Engineer: The chemical problem here is a mixed surface. The target, a winged helix-turn-helix transcriptional regulator from Actinomycetes, shows greasy and aromatic side chains (L8, L11, W14, F20, F82, F85) with charged ones (D9, R17, E21, K24, R79) set among them. A binder has to cover the first group without leaving the second badly matched. Our starting point is a 90-residue minibinder that lays three helices on this site.
Target sequence: MNTNGLVLDALGDWTRRQVFEALKRGPRAVGDLAADLPVSRPAVSQHLRVLKDAGLVTDRKDGTRRVYRIDPGGLANIRAYFDGFSS
Starting binder: SELDEIEKEFNEVFEKHAAKYKEAVDEINKKGVKNIKIDFGADEIEEMIKKIFKFIETSDLSDKEKRQLKRKAAMLEILLFLISEIEEQQ

In silico complex, binder last:
């Protein structure tokens, strides 16, 4: 189905992979990610939208900022998906 | 060809580390062990991902070939992420 393709497409981009890797260390706001990566703030927002649509990250409002993190439900789906393509 | 060589290397790296990951998961599920001391070779996986993207950048590849290599890099990223989750739970 389309969920597996969305994950592979989301992680098949070098720059978007860097955004995803940065979130492994904990929740980050868009501005924090843009400060740490050679990626503009609008580009970071675009990458996060793709990751969120693939179920890999989730967000919440924290005061005046929107904070992103790895989606715990997405991790469970990634494990199931990995079992499907690993021999 | 260079494409054949990189695909062979991908298969070797992926199969080796996927087997290690599956063994670790199976042991955790059967025994409830949290202190697993397995060298997952995360550096080797990371280097393979970098090699794939470098090859895509520097080689004359069809759109289909690029897409297939990008999906292989994504498979390695998934594996790397799953391994990091086990290590963090230790």
């Amino acid at each position: 189905m389309n969920t597996n393709g969305l994950v592979l497409d989301a992680l098949g981009d070098w720059t978007r992979r860097q955004v995803f890797e940065a979130l492994k260390r904990g929740p980050r706001a868009v501005g924090d990610l843009a400060a740490d990566l050679p990626v503009s703030r609008p580009a970071v927002s675009q990458h996060l939208r793709v990751l969120k649509d693939a179920g890999l990250v989730t967000d919440r409002k924290d005061g005046t900022r929107r904070v992103y993190r790895i989606d715990p439900g997405g991790l469970a789906n990634i494990r199931a998906y990995f079992d499907g393509f690993s021999s | 060809s260079e494409l054949d060589e990189i695909e062979k290397e991908f298969n070797e790296v992926f199969e080796k580390h996927a087997a290690k990951y599956k063994e670790a998961v199976d042991e955790i599920n059967k025994k409830g062990v949290k202190n697993i001391k397995i060298d997952f070779g995360a550096d080797e996986i990371e280097e393979m991902i970098k090699k794939i993207f470098k090859f895509i950048e520097t080689s004359d590849l069809s759109d289909k070939e690029k897409r297939q290599l990008k999906r292989k890099a994504a498979m390695l990223e998934i594996l790397l992420f799953l391994i990091s989750e086990i290590e963090e739970q230790q």
How far can the answers be trusted?

Analyst: Every structure and every binding effect discussed here is computed; none has been measured. Each mutant is compared with the baseline, meaning the best design so far.

Engineer: Begin with helix 2 of the binder. What does F53→Y do?

Analyst: It is expected to hurt badly. In the baseline, the binder's F53 lies against G12, D13 and W14 of the target. With tyrosine, the model no longer settles on a trustworthy placement, so no new contacts can be read. Tyrosine keeps the ring and adds a hydroxyl, so a likely reason is that this spot has no good place for the extra polar group. F53 stays.

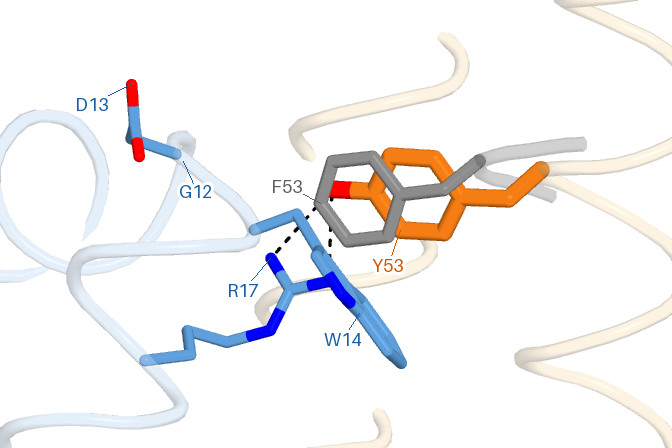
F53→Y in close-up, with the old side chain gray, the new one orange, and target residues G12, D13, W14 and R17 blue. Throughout, dashed lines are the polar contacts of just the one model drawn; the text goes by what most predictions agree on, which may be fewer bonds.

Engineer: On helix 3, what about M75→Y?

Analyst: This mutant, too, is expected to be much worse than the baseline. M75 touches the target's F85, and the tyrosine version has no reliable pose to compare. Tyrosine is bulkier and more rigid than methionine, so it may simply fit poorly, though the single lost contact hardly accounts for so large a drop. The baseline is unchanged.

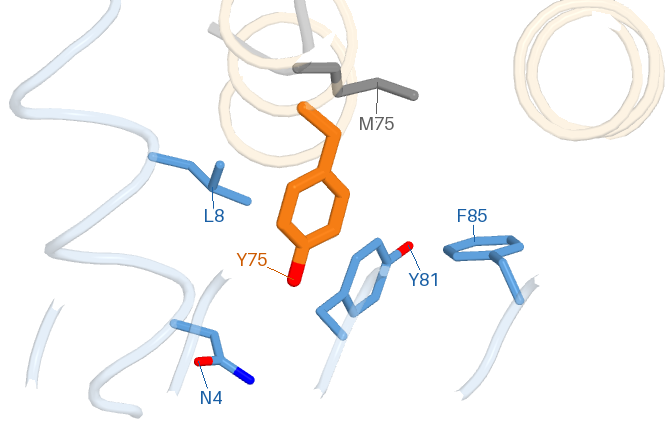
M75→Y in close-up, with target residues N4, L8, Y81 and F85.

Engineer: Next, K70→T, also on helix 3.

Analyst: A large loss is predicted. K70 rests its long chain against the target's G12, and once threonine replaces it the predicted complex becomes too uncertain to interpret. Threonine is shorter and uncharged, so it probably cannot cover the same surface. One contact with a glycine is thin evidence for an effect this size, however. K70 is kept.

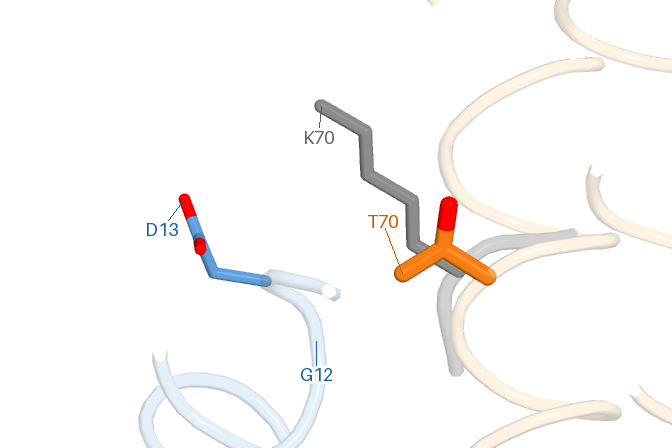
K70→T in close-up, with target residues G12 and D13.

Engineer: Back to position 53, this time with an aliphatic side chain: F53→L.

Analyst: Expect this to hurt badly as well. The phenylalanine's contacts with G12, D13 and W14 are the ones at stake, and the leucine mutant gives no dependable placement. Leucine is greasy but lacks the flat aromatic ring, which probably matters beside a tryptophan. The baseline still carries F53.

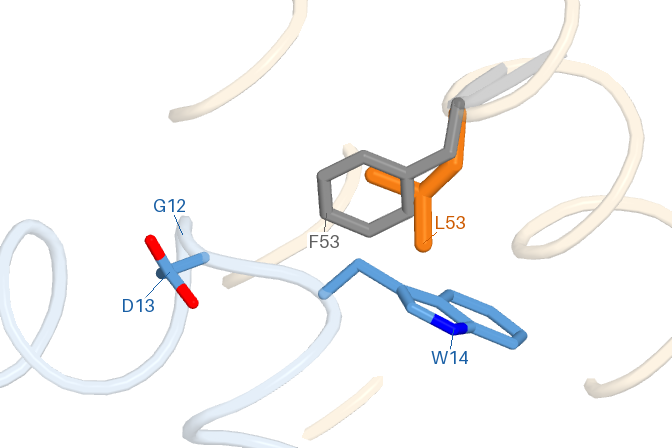
F53→L in close-up, the mutant laid onto the earlier design's pose, with target residues G12, D13 and W14.

Engineer: Helix 1 has a tyrosine at 21. What happens with Y21→I?

Analyst: The prediction is much worse binding. Y21 sits against the target's F82, one aromatic ring beside another. Isoleucine offers grease but no ring, and the model loses confidence in how the two proteins meet. Loss of the aromatic pairing is the plausible cause, and Y21 remains.

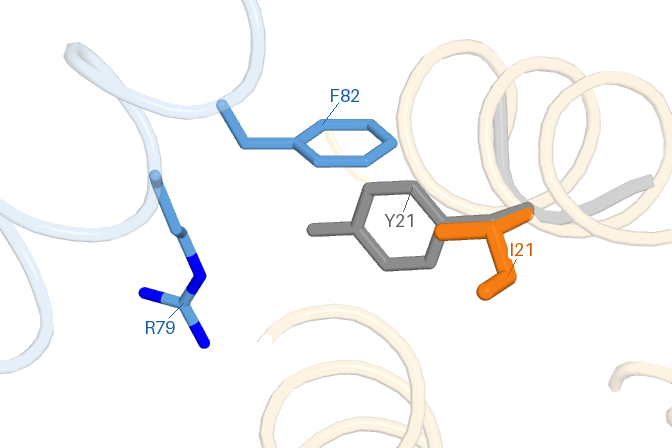
Y21→I in close-up, the mutant laid onto the earlier design's pose, with target residues R79 and F82.

Engineer: One turn earlier on helix 1 is a small residue. How does A18→I fare?

Analyst: It is expected to make practically no difference. Alanine touches the target's F82, and so does isoleucine. Nearby, the binder's K22 trades its H-bond to the backbone of S86 for one to the backbone of D83 and gains contact with F85, while the binder's E77 loses L11. These gains and losses may roughly cancel. With no clear advantage, the mutation is not carried forward.

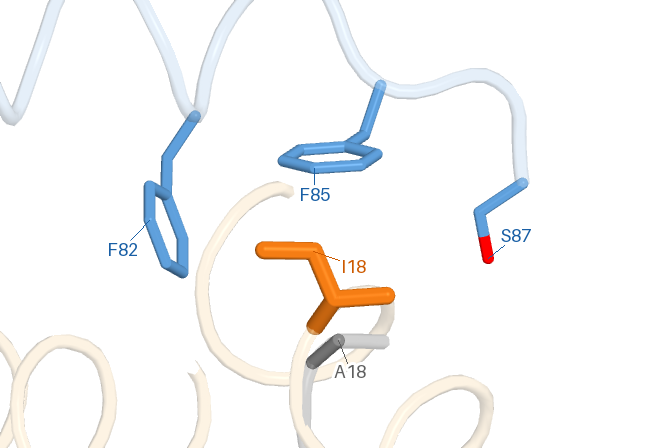
A18→I in close-up, with target residues F82, F85 and S87.

Engineer: And a charged side chain at the same place, A18→E?

Analyst: That one is expected to hurt, though less severely than the worst mutants so far. The alanine's contact with F82 gives way to a glutamate whose position cannot be predicted reliably. A negative charge is a poor partner for a phenylalanine, which would explain why this mutant falls behind while isoleucine held level. A18 stays in the baseline.

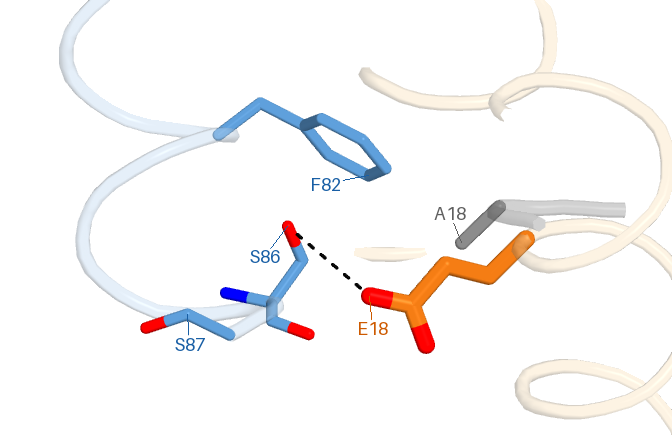
A18→E in close-up, with target residues F82, S86 and S87.

Engineer: L79→M, on helix 3, looks like a mild swap. What is its effect?

Analyst: A large loss, according to the prediction. L79 lies against the target's F82, and the methionine mutant has no pose worth reading. Both side chains are hydrophobic and similar in size, so the contacts do not explain the result. The baseline keeps L79.

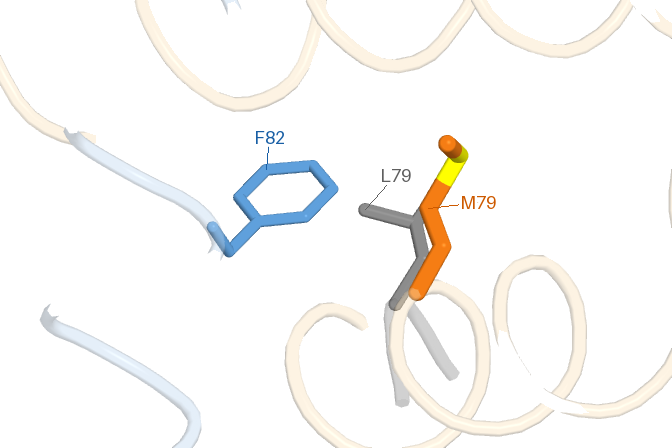
L79→M in close-up, with target residue F82.

Engineer: Now a charged residue on helix 3: R71→T.

Analyst: It is expected to hurt a great deal. R71 does two jobs, touching the target's L8 and forming a salt bridge with its D9. Threonine has no charge to offer D9 and is much shorter, and the predicted complex loses its definition. The missing charge pair is the likeliest reason. R71 stays.

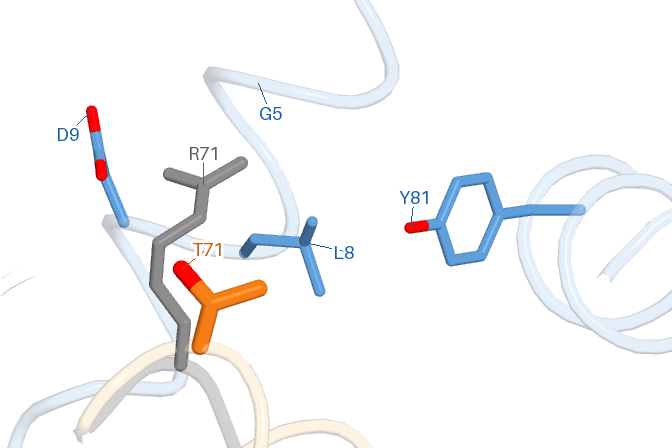
R71→T in close-up, with target residues G5, L8, D9 and Y81.

Engineer: Position 18 again, with A18→L.

Analyst: This mutant is expected to help. The alanine's contact was with the target's F82; the leucine reaches F85 and S87 instead. There is a cost nearby, as the binder's F14 loses F85 and K22 loses its H-bond to the backbone of S86. The larger greasy surface probably outweighs that, although the contacts do not show why leucine should beat isoleucine. A18→L joins the baseline and is present in every mutant from here on.

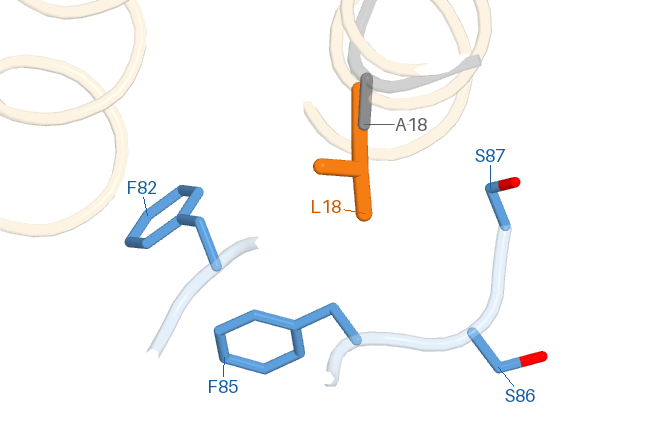
A18→L in close-up, with target residues F82, F85, S86 and S87.

Engineer: With L18 in place, what does I78→L do on helix 3?

Analyst: It, too, is expected to help. The binder's I78 already touches V7, L11, I78 and F82 of the target, and leucine keeps all four. The changes are elsewhere: the binder's K22 gains an H-bond to the backbone of F82, and M75 gains contact with L8. Leucine's different shape may let its neighbors settle better, but that is only an inference. The baseline now carries A18→L and I78→L.

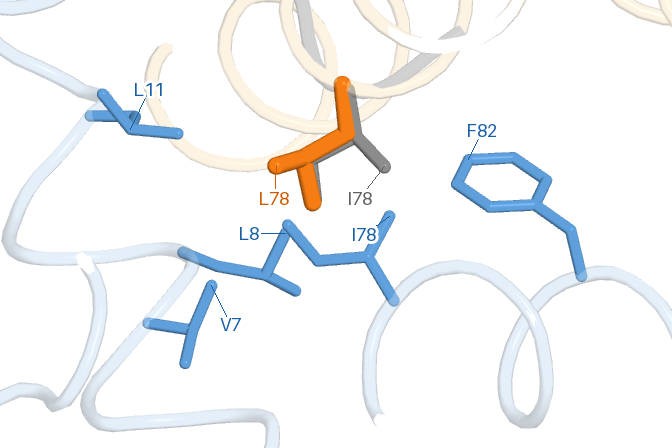
I78→L in close-up, with target residues V7, L8, L11, I78 and F82.

Engineer: Helix 2 has an acid at 46. What if its charge is reversed, E46→R?

Analyst: Binding is expected to be worse. The binder's E46 forms a salt bridge with the target's R17; the arginine finds no steady partner on the target. K22's H-bond to the backbone of F82 goes as well. Putting a positive charge near R17 replaces attraction with repulsion, a simple explanation for the loss. E46 is retained.

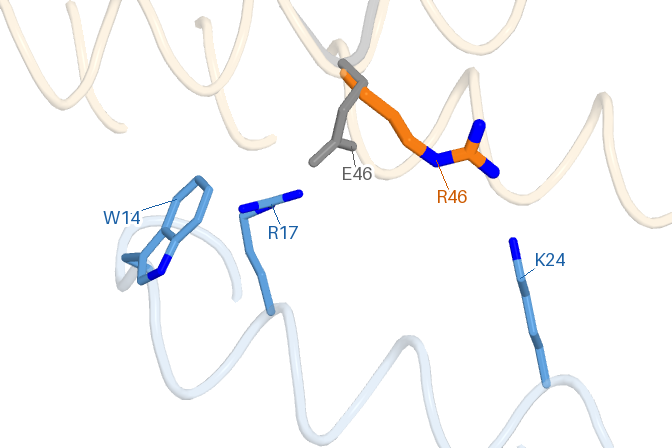
E46→R in close-up, with target residues W14, R17 and K24.

Engineer: Near the end of helix 3, what does S84→E change?

Analyst: Very little, by prediction. S84 makes an H-bond to the target's K24, and glutamate replaces it with a salt bridge to the same lysine. However, the new acid also sits close to the target's E21, which is negative too. Attraction and repulsion probably offset each other. The baseline keeps serine.

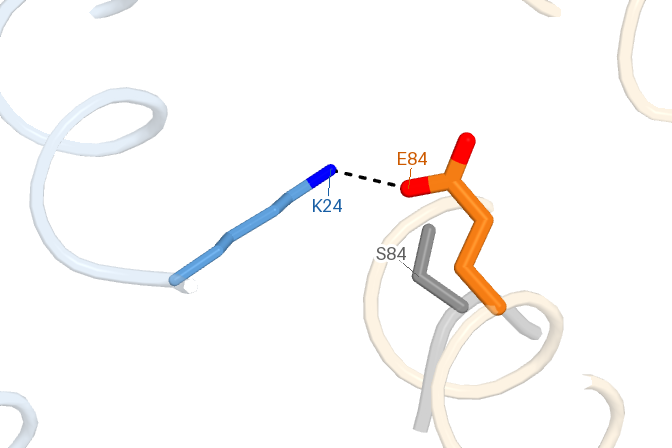
S84→E in close-up, with target residue K24.

Engineer: F81 is another aromatic on helix 3. Consider F81→I.

Analyst: No real change is expected. The phenylalanine touches F20, K24, I70 and L75 of the target; isoleucine keeps F20 and picks up the target's I78. The binder's L78 gains Y81, while K22 loses its H-bond to the backbone of F82 and M75 loses L8. The smaller side chain is still greasy, which may be enough here. F81 stays in the baseline.

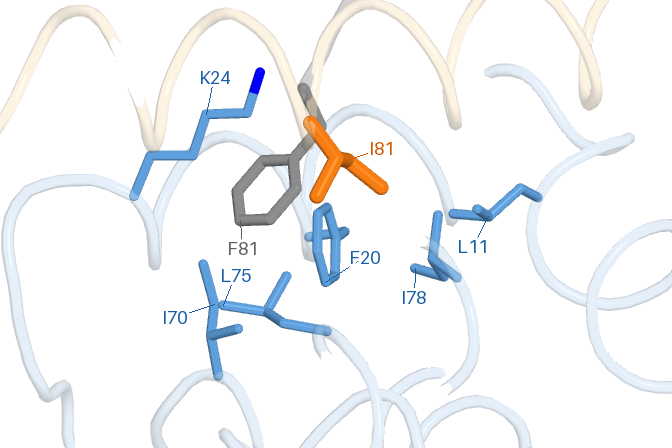
F81→I in close-up, with target residues L11, F20, K24, I70, L75 and I78.

Engineer: The baseline has changed since F53→Y was first tried. Does it behave differently now?

Analyst: It is still expected to hurt badly, but this time there is a pose to examine. Tyrosine holds on to W14 and loses G12 and D13. Other binder residues lose contacts too: I49 with R17, E77 with L11, and L78 with V7. The added hydroxyl seems to be poorly accommodated, with effects beyond position 53. F53 remains.

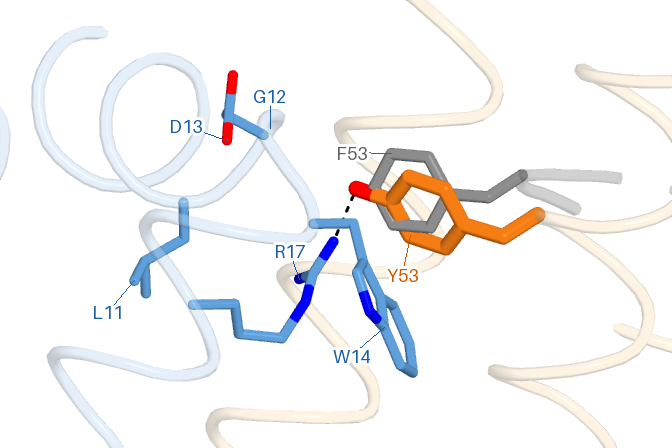
F53→Y in the baseline carrying A18→L and I78→L, with target residues L11, G12, D13, W14 and R17.

Engineer: And an acid at position 81, F81→D?

Analyst: The prediction is a large loss. The phenylalanine's neighbors on the target are F20, I70, L75 and K24, and the aspartate mutant has no clear placement among them. K24 might have welcomed a negative charge, but the other three are greasy, and a short charged group is likely to suit them badly. Isoleucine, which stayed hydrophobic, was tolerated. F81 is kept.

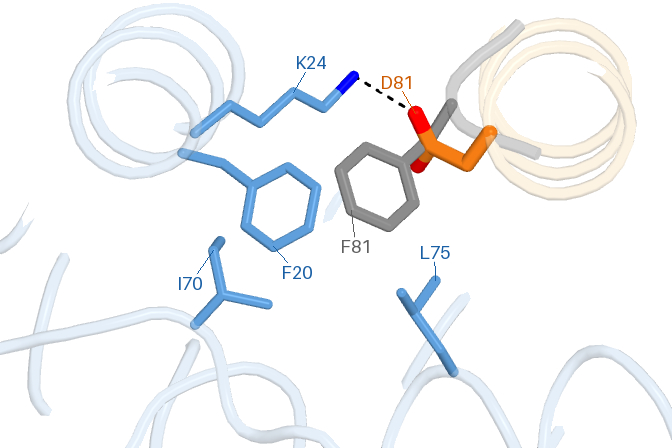
F81→D in close-up, with target residues F20, K24, I70 and L75.

Engineer: One residue along is L82. What does a polar side chain do there, as in L82→Q?

Analyst: It is expected to leave binding about where it was. Leucine and glutamine touch the same target residues: I78, R79 and F82. Glutamine is similar in length and carries no charge, so it can probably cover the same surface while tolerating the arginine next to it. Leucine stays, since the swap brings no clear gain.

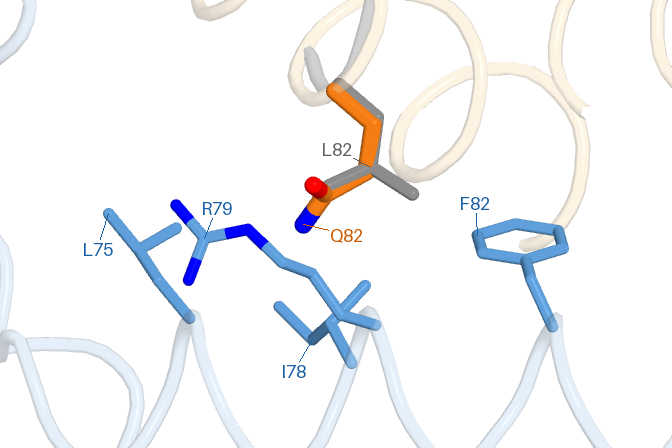
L82→Q in close-up, with target residues L75, I78, R79 and F82.

Engineer: On helix 1, K22 has appeared in several answers. What about K22→D?

Analyst: This is expected to hurt. The lysine makes H-bonds to the backbone of F82 and F85 and lies along F85's side chain. Aspartate is left with an H-bond to S86. Elsewhere, the binder's E77 gains a salt bridge with K24 and F81 gains the target's I78, but these do not rescue the mutant. Aspartate is probably too short to replace the lysine's reach. K22 stays.

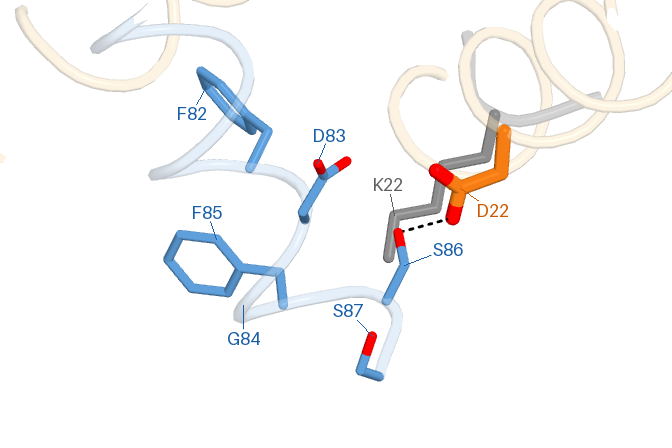
K22→D in close-up, with target residues F82, D83, G84, F85, S86 and S87.

Engineer: That leaves E77 itself, on helix 3. What does E77→V do?

Analyst: It is expected to help. The glutamate has a salt bridge with the target's R17 and touches L11, but it also sits close to the target's E21, a like charge. Valine keeps only the contact with R17. The binder's I49 gains W14, and K22 loses its H-bond to the backbone of F82. Relief from the repulsion by E21 probably outweighs the lost salt bridge, especially as the binder's E46 still pairs with R17. E77→V joins the baseline.

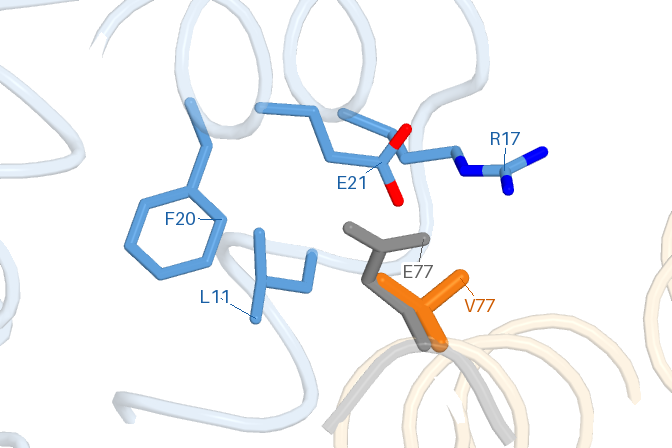
E77→V in close-up, with target residues L11, R17, F20 and E21.

Engineer: Which design is best overall, and how does it compare with the start?

Analyst: The best is the one carrying A18→L, I78→L and E77→V together, predicted to be far better than the starting design, with a confident interface.
Final binder: SELDEIEKEFNEVFEKHLAKYKEAVDEINKKGVKNIKIDFGADEIEEMIKKIFKFIETSDLSDKEKRQLKRKAAMLVLLLFLISEIEEQQ

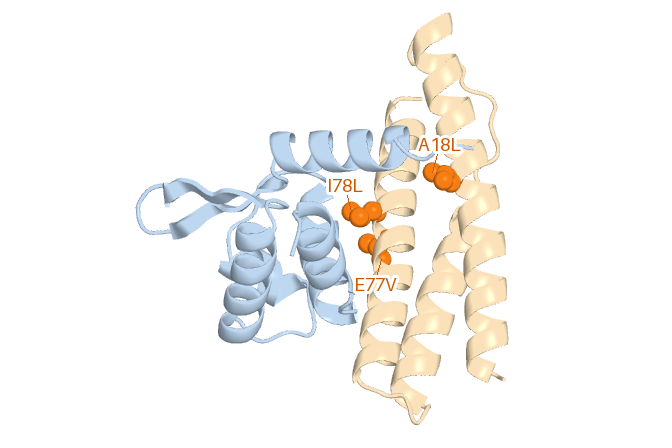
The whole final complex, with the target pale blue, the binder pale orange, and the side chains that differ from the start shown as orange spheres.

Engineer: What does this target want from a binder?

Analyst: The predictions favor a greasy core with charges placed at specific points around it. Beside G12, D13 and W14, position 53 calls for phenylalanine: both tyrosine and leucine are expected to cost a great deal. Against F82 and F85, position 21 favors tyrosine over isoleucine, and position 18 favors leucine, with isoleucine no better than alanine and glutamate worse. Position 78 favors leucine over isoleucine, and position 81 needs a hydrophobic side chain, aromatic or aliphatic, but not aspartate.

For the charges, an arginine at 71 suits D9, an acid at 46 suits R17, and a lysine at 22 suits the stretch from F82 to F85. Near E21, avoid adding negative charge without a good partner: valine at 77 is predicted to beat glutamate, while glutamate at 84 breaks even, perhaps because it pairs with K24. Position 82 accepts leucine or glutamine.

Some preferences are clear in the predictions but not in their cause: lysine over threonine at 70, methionine over tyrosine at 75, and leucine over methionine at 79. Treat those three as positions to leave alone, not as rules about chemistry.